# Nanobody edits against Isosphaeraceae plastocyanin

Target, plastocyanin from Isosphaeraceae (possibly a single domain): MKYLFLFPAACVLILVGSPRGSAAEQNGDNPSETKAITVTAKSLSFDPKKLEVHVGDTVVWTNQARTKHTATSDDEGKTFDTNEIAPGKSSKSVKFEREGEFRYHCKVHGKTMSGTIVVKARAK

Starting nanobody (VHH): EVQLVESGGGQVETGGSLRLSCQASGSVSSIEQMAWFRQRPGKEREFVATILVREGETTYGSSVKGRFTISRDNAKSTVYLQMNSLKPEDTAVYYCYAGNLKSESWGQGTQVTVSS

In silico complex, binder last:
Amino acid sequence: MKYLFLFPAACVLILVGSPRGSAAEQNGDNPSETKAITVTAKSLSFDPKKLEVHVGDTVVWTNQARTKHTATSDDEGKTFDTNEIAPGKSSKSVKFEREGEFRYHCKVHGKTMSGTIVVKARAK
Amino acid sequence: EVQLVESGGGQVETGGSLRLSCQASGSVSSIEQMAWFRQRPGKEREFVATILVREGETTYGSSVKGRFTISRDNAKSTVYLQMNSLKPEDTAVYYCYAGNLKSESWGQGTQVTVSS
Repeated sequence: MKYLFLFPAACVLILVGSPRGSAAEQNGDNPSETKAITVTAKSLSFDPKKLEVHVGDTVVWTNQARTKHTATSDDEGKTFDTNEIAPGKSSKSVKFEREGEFRYHCKVHGKTMSGTIVVKARAK
Repeated sequence: EVQLVESGGGQVETGGSLRLSCQASGSVSSIEQMAWFRQRPGKEREFVATILVREGETTYGSSVKGRFTISRDNAKSTVYLQMNSLKPEDTAVYYCYAGNLKSESWGQGTQVTVSS
């Protein structure tokens, strides 16, 4: 069973450095475990609506609709805002650097077009 | 599969009112959101209004907020668009939309013409 973290509005001072989870060991030659994940913006929905990622992962929104979209965090975009994504285009990459549950919406279509990014500690 | 049939379009004078209807049939229990879009002459299709089927929450395009109202009849799988204070700029083909996370359905459209 996946539980949502309910730690809203935590300060984002855990920037830059390393994507540390509860790592017991570190190896300098290991490949990066971070991932780049795509969310699809459809006409009035994000697919997936809820996305689970880990600290250090990046997310890109690809607009497959005929109207413009944004992916704007529900704190008036303070945590992240892709700005306008034209039809057929992709957003800039958004890096998630702290655990938490980050709700977002499209500014063009309002909160009826919404999603959630759940960021978990990196496990080994 | 969901089929959508619009009705209620027509010609009206500036300042008038019209009510559009869209009836859904087929796999209607799968619908999570219904909406209206429009395409004005020479323009791209644009968002007008939407309603979440289960929650009832609505959102409006900025050019219609305060003048148009979206509503639905749960018993009939029907969504309405009440259009008041119509302007020539509202002249368009109005399209019904129904969707969920995986699929989208569109109606064939109904013409609304607002004369000066």

The site lay in target loops, around K42–K49, R66–T67 and K107–T112. Nanobody Q33, F37, F47 and Y97 surrounded target L44, E104 hydrogen-bonded to target S43, and CDR2 rested against target T112. All structures and binding outcomes were computed, and none was checked by experiment.

Numbering is sequential along each chain, with no antibody scheme applied. Edits refer to the nanobody, and each trial was compared with the parent sequence, the best design up to that point.

## Trial 1: T50V/T59Y

In CDR2, T50 touched target T112, while T59 touched target H109 and hydrogen-bonded to T112. The variant was expected to be a stronger binder and became the parent sequence. V50 reached target L44 as well as T112. Y59 lay against target H109 and G110 and hydrogen-bonded to the K107 backbone. Extra nonpolar contact and tyrosine's longer reach may both have helped.

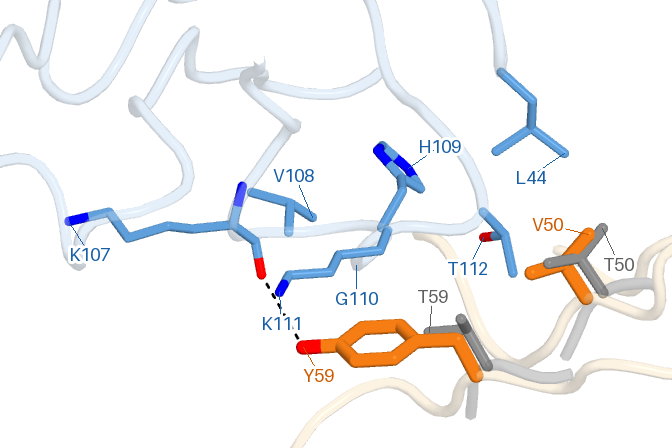
T50V/T59Y near target L44 and K107–T112, with old side chains gray, new ones orange and target residues blue. In every panel, a dashed line is a polar contact in that particular model; some don't hold up in repeat predictions, and the text doesn't count them.

## Trial 2: A35E/V50Y

A35 in CDR1 grazed target L44, and V50 touched L44 and T112. This pair was expected to be a much weaker binder and was dropped. No reliable binding arrangement emerged. A charge beside the leucine or a bulky ring at 50 could each have disrupted the fit.

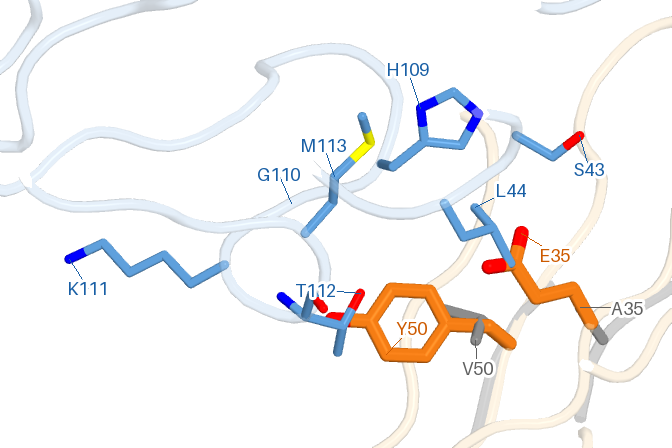
A35E/V50Y laid onto the parent pose, near target L44 and H109–M113.

## Trial 3: Y59N/K102E

Y59 contacted target K107, H109 and G110, while K102 in CDR3 brushed target K42. A weaker binder was expected, so the parent sequence stayed. N59 hydrogen-bonded to the target H109 backbone, and E102 remained marginal. Losing the ring's broad contact probably outweighed new contacts elsewhere, from nanobody E44 to target P87 and nanobody W106 to target S43.

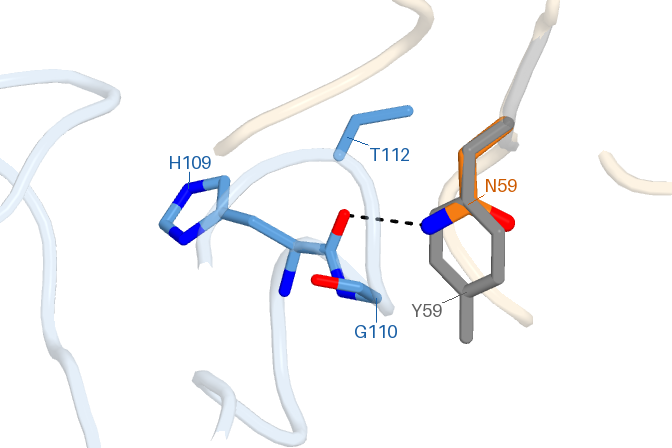
Y59N near target H109, G110 and T112, with the old binder laid onto the new pose.

## Trial 4: A35G/Y97S

A35 lay at the edge of target L44, and Y97 in CDR3 rested on target S43 and L44. The variant was expected to bind about as well as the parent sequence and was not kept. It docked differently, with G35 making no lasting contact and S97 just reaching target R66. The result therefore said little about the ring's value in the original pose.

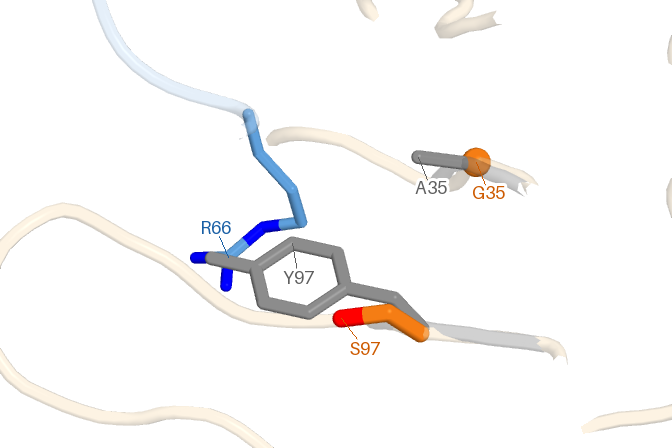
A35G/Y97S with target R66, the old binder laid onto the new pose.

## Trial 5: E57Q/E104A

E57 in CDR2 touched target T112, and E104 in CDR3 hydrogen-bonded to both the side chain and backbone of target S43. Expected to be a far weaker binder, the variant was discarded. Its placement on the target was uncertain. Alanine cannot make glutamate's side-chain hydrogen bonds, a plausible cause, although both edits also removed negative charge near a lysine-rich site.

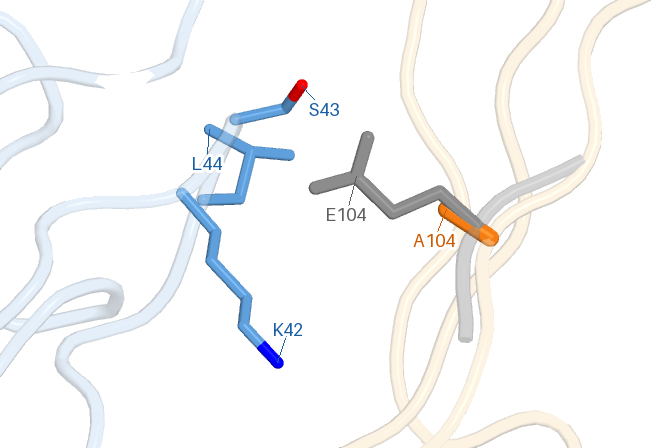
E104A laid onto the parent pose, near target K42, S43 and L44.

## Trial 6: R54G/Y97F

R54 in CDR2 had no persistent target contact, while Y97 touched target S43 and L44. The result was expected to be a stronger binder, and both edits were carried forward. F97 kept those contacts and G54 stayed clear of the target, while nanobody Q33 lost its hydrogen bond to the L44 backbone. The contacts did not explain the gain. Shedding a hydroxyl near leucine, or a positive charge near lysines, may have helped.

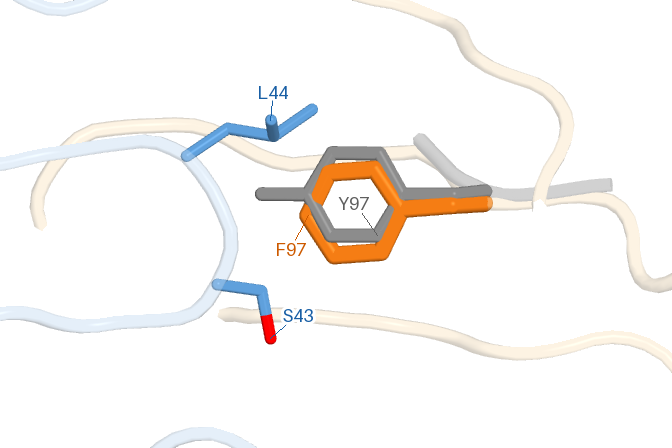
Y97F beside target S43 and L44.

## Trial 7: Y59T/F97Y

Y59 lay against target H109 and G110, and F97 against target S43 and L44. Restoring both starting residues was expected to give a much weaker binder, and the parent sequence stood. T59 regained its hydrogen bond to target T112, as did nanobody Q33 to the L44 backbone, while Y97 kept the same neighbors. These bonds apparently could not make up for losing the ring at 59, adding the hydroxyl at 97, or both.

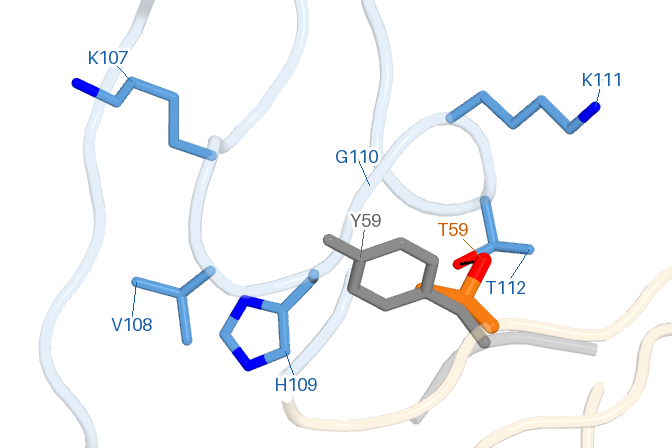
Y59T beside target K107–T112.

## Trial 8: Q33N/F97Y

Q33 in CDR1 and F97 both touched target L44, with F97 also meeting S43. The variant was expected to be a weaker binder and was set aside. N33, shorter by one methylene, hardly reached L44, while Y97 kept the ring's contacts. Thinner coverage of the leucine or the added hydroxyl could have been responsible.

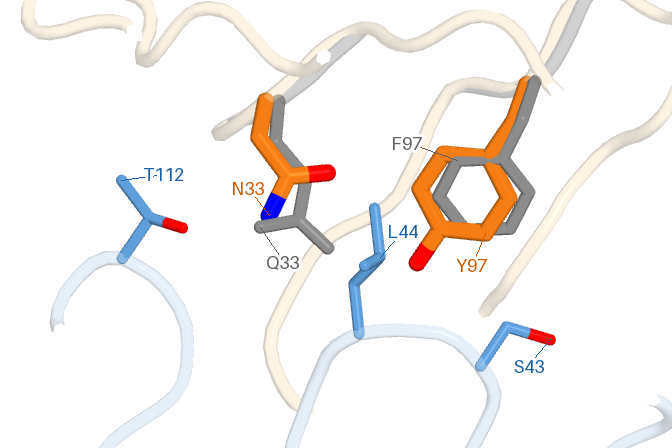
Q33N/F97Y near target S43, L44 and T112.

## Trial 9: Q33F/E57T

Q33 rested on target L44 and E57 on target T112. Here a weaker binder was expected, and neither edit was kept. F33 still touched L44, but the shorter T57 only skimmed T112. Any benefit of a more hydrophobic residue at 33 may have been outweighed by lost reach or charge at 57.

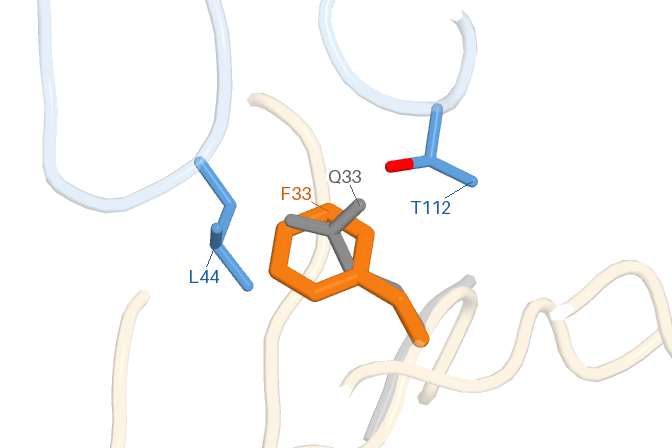
Q33F near target L44 and T112.

## Trial 10: L52H/Y59K

L52 in CDR2 touched target T112, and Y59 touched target H109 and G110. The pair was expected to be a much weaker binder and was rejected. K59 kept the same neighbors, but H52 and nanobody E57 both lost T112, while nanobody E44 met target P87. CDR2 appeared to have loosened, and a lysine near target K107 and K111 may have added repulsion.

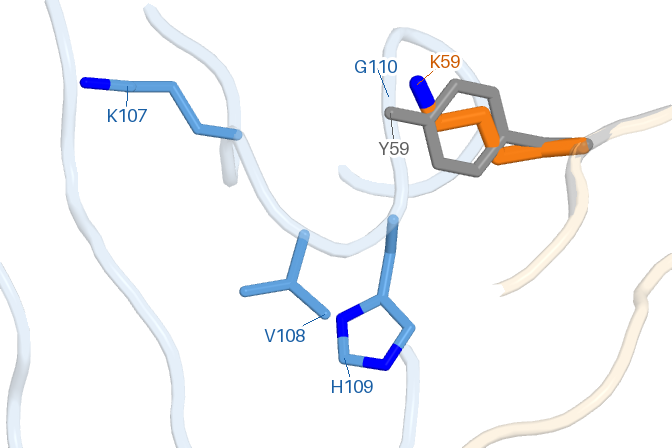
Y59K near target K107–G110, with the old binder laid onto the new pose.

## Trial 11: Q33Y/Y59E

Q33 contacted target L44, while Y59 covered target H109 and G110. This variant was expected to be a weaker binder, leaving the parent sequence in place. The nanobody shifted pose: Y33 still met L44, but E59 now hydrogen-bonded to target S43. The ring at 59 may have helped hold the earlier orientation, though added bulk at 33 could also have forced the move.

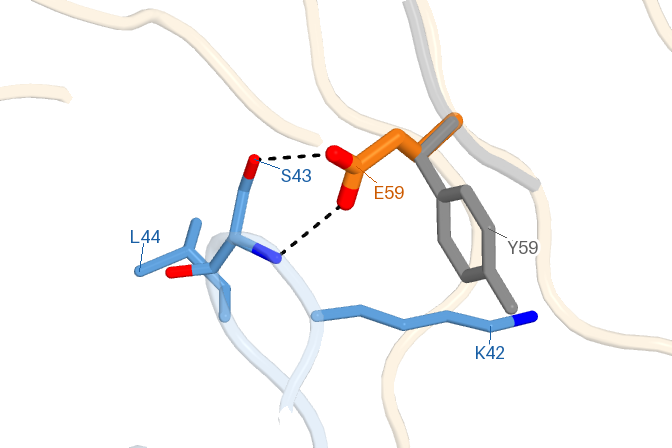
Y59E near target K42–L44, with the old binder laid onto the new pose.

## Trial 12: Y59H/L101T

Y59 touched target H109 and G110, and L101 in CDR3 hydrogen-bonded through its backbone to target K42. The variant was expected to be a stronger binder and became the parent sequence. H59 kept the ring contacts and hydrogen-bonded to the target V108 backbone. T101 retained the K42 bond and touched target D47. Nanobody K102 formed a salt bridge with D47, and nanobody Q33 recovered its bond to the target L44 backbone. Smaller side chains may have allowed a closer fit, though neither edit was tested alone.

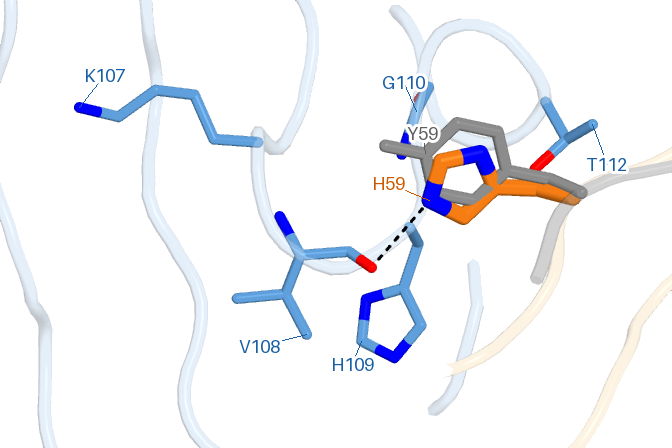
Y59H beside target K107–G110 and T112.

## Trial 13: H59L/T101D

H59 contacted target V108, H109 and G110, while T101 contacted target K42 and D47. A far weaker binder was expected, and the edits were dropped. L59 touched only H109, and nanobody E57 lost target T112. D101 kept the K42 bond but lay against target K49 instead of D47. Leucine's lack of a hydrogen-bonding side chain and repulsion between the aspartates were both plausible costs.

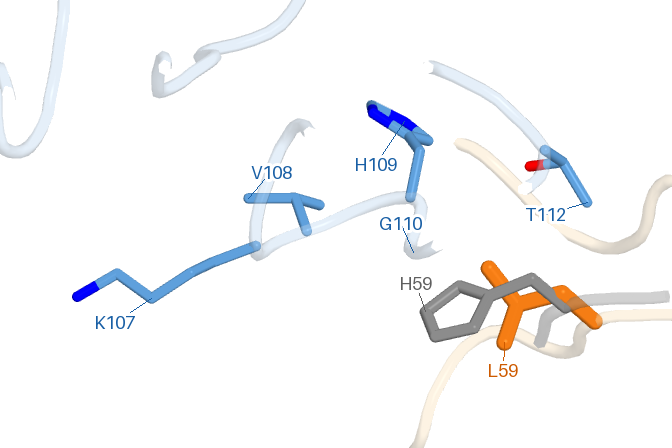
H59L beside target K107–G110 and T112.

## Trial 14: L52H/T58A

L52 rested against target T112, which T58, also in CDR2, only grazed. The variant was expected to be a much weaker binder and was not retained. H52 hardly met T112, and A58 made no lasting contact. As in trial 10, histidine seemed a poor substitute for leucine's nonpolar surface, although T58A might also have altered the loop.

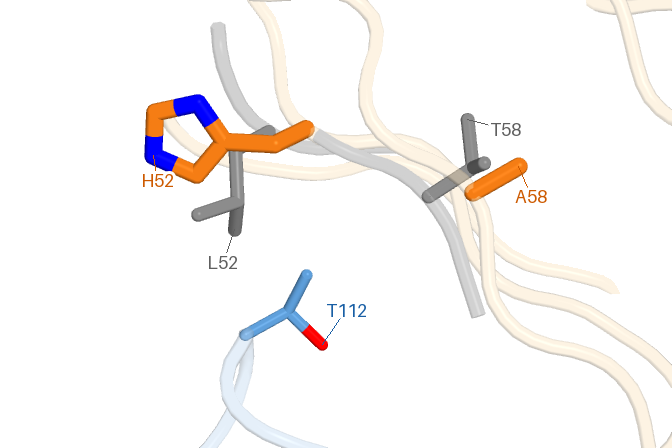
L52H/T58A beside target T112.

## Trial 15: V50L/L52R

V50 touched target L44 and T112, and L52 touched T112. Together the edits were expected to make a far weaker binder, so the parent sequence remained. L50 kept both neighbors, but R52 made only glancing contact with T112, and nanobody K102 fitted less closely against target D47. A charged residue probably suited 52 poorly, and the larger L50 may have crowded the interface.

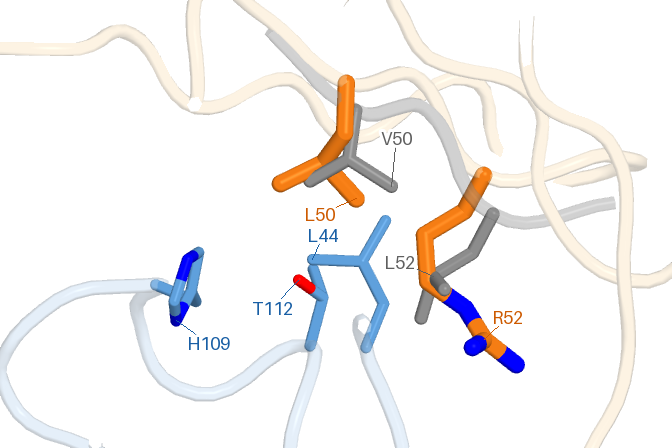
V50L/L52R near target L44, H109 and T112.

## Trial 16: E32Y/F97Y

E32 in CDR1 had no stable target contact, while F97 touched target S43 and L44. The variant was expected to be a much weaker binder and was discarded. Y32 stayed off the target and Y97 kept the ring's contacts, but nanobody R45 and T101 lost contact with target R66 and D47, respectively. Every return to Y97 had fared worse, suggesting an unfavorable hydroxyl, though another edit always came with it.

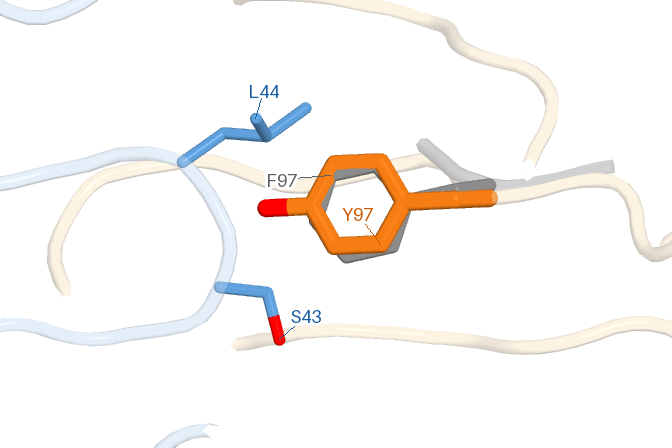
F97Y beside target S43 and L44.

## Final design

The best design came from trial 12 and carried T50V/R54G/T59H/Y97F/L101T relative to the start. It was expected to be a much stronger binder than the starting nanobody, and its interface was modeled with confidence.

Final sequence: EVQLVESGGGQVETGGSLRLSCQASGSVSSIEQMAWFRQRPGKEREFVAVILVGEGETHYGSSVKGRFTISRDNAKSTVYLQMNSLKPEDTAVYYCFAGNTKSESWGQGTQVTVSS

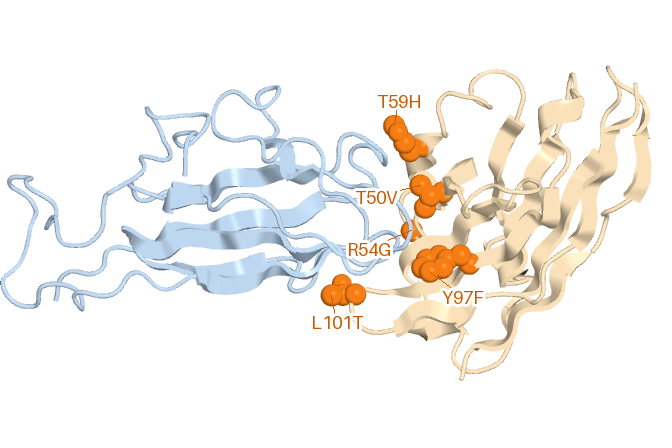
The final complex, with the target pale blue, the binder pale orange and side chains that differ from the start as orange spheres.

## What the predictions favor

The predictions favored a largely nonpolar pocket for target L44, built from nanobody F37, F47, V50 and F97, with Q33 bonding to the leucine's backbone. At nanobody position 59, they favored a ring able to hydrogen-bond, histidine or tyrosine, against target H109 and G110. Target T112 was best covered by nanobody V50, L52 and the long side chain of E57. In CDR3, the favored arrangement had E104 bonding to target S43, a small neutral T101 beside target D47, and K102 pairing with that aspartate.

Because edits came in pairs, individual preferences remain inferences. The predictions argued against polar or charged replacements at nanobody position 52, larger residues at 50, nonaromatic residues at 59, tyrosine in place of F97, acids at 35 or 101, and removing the side chain of E104.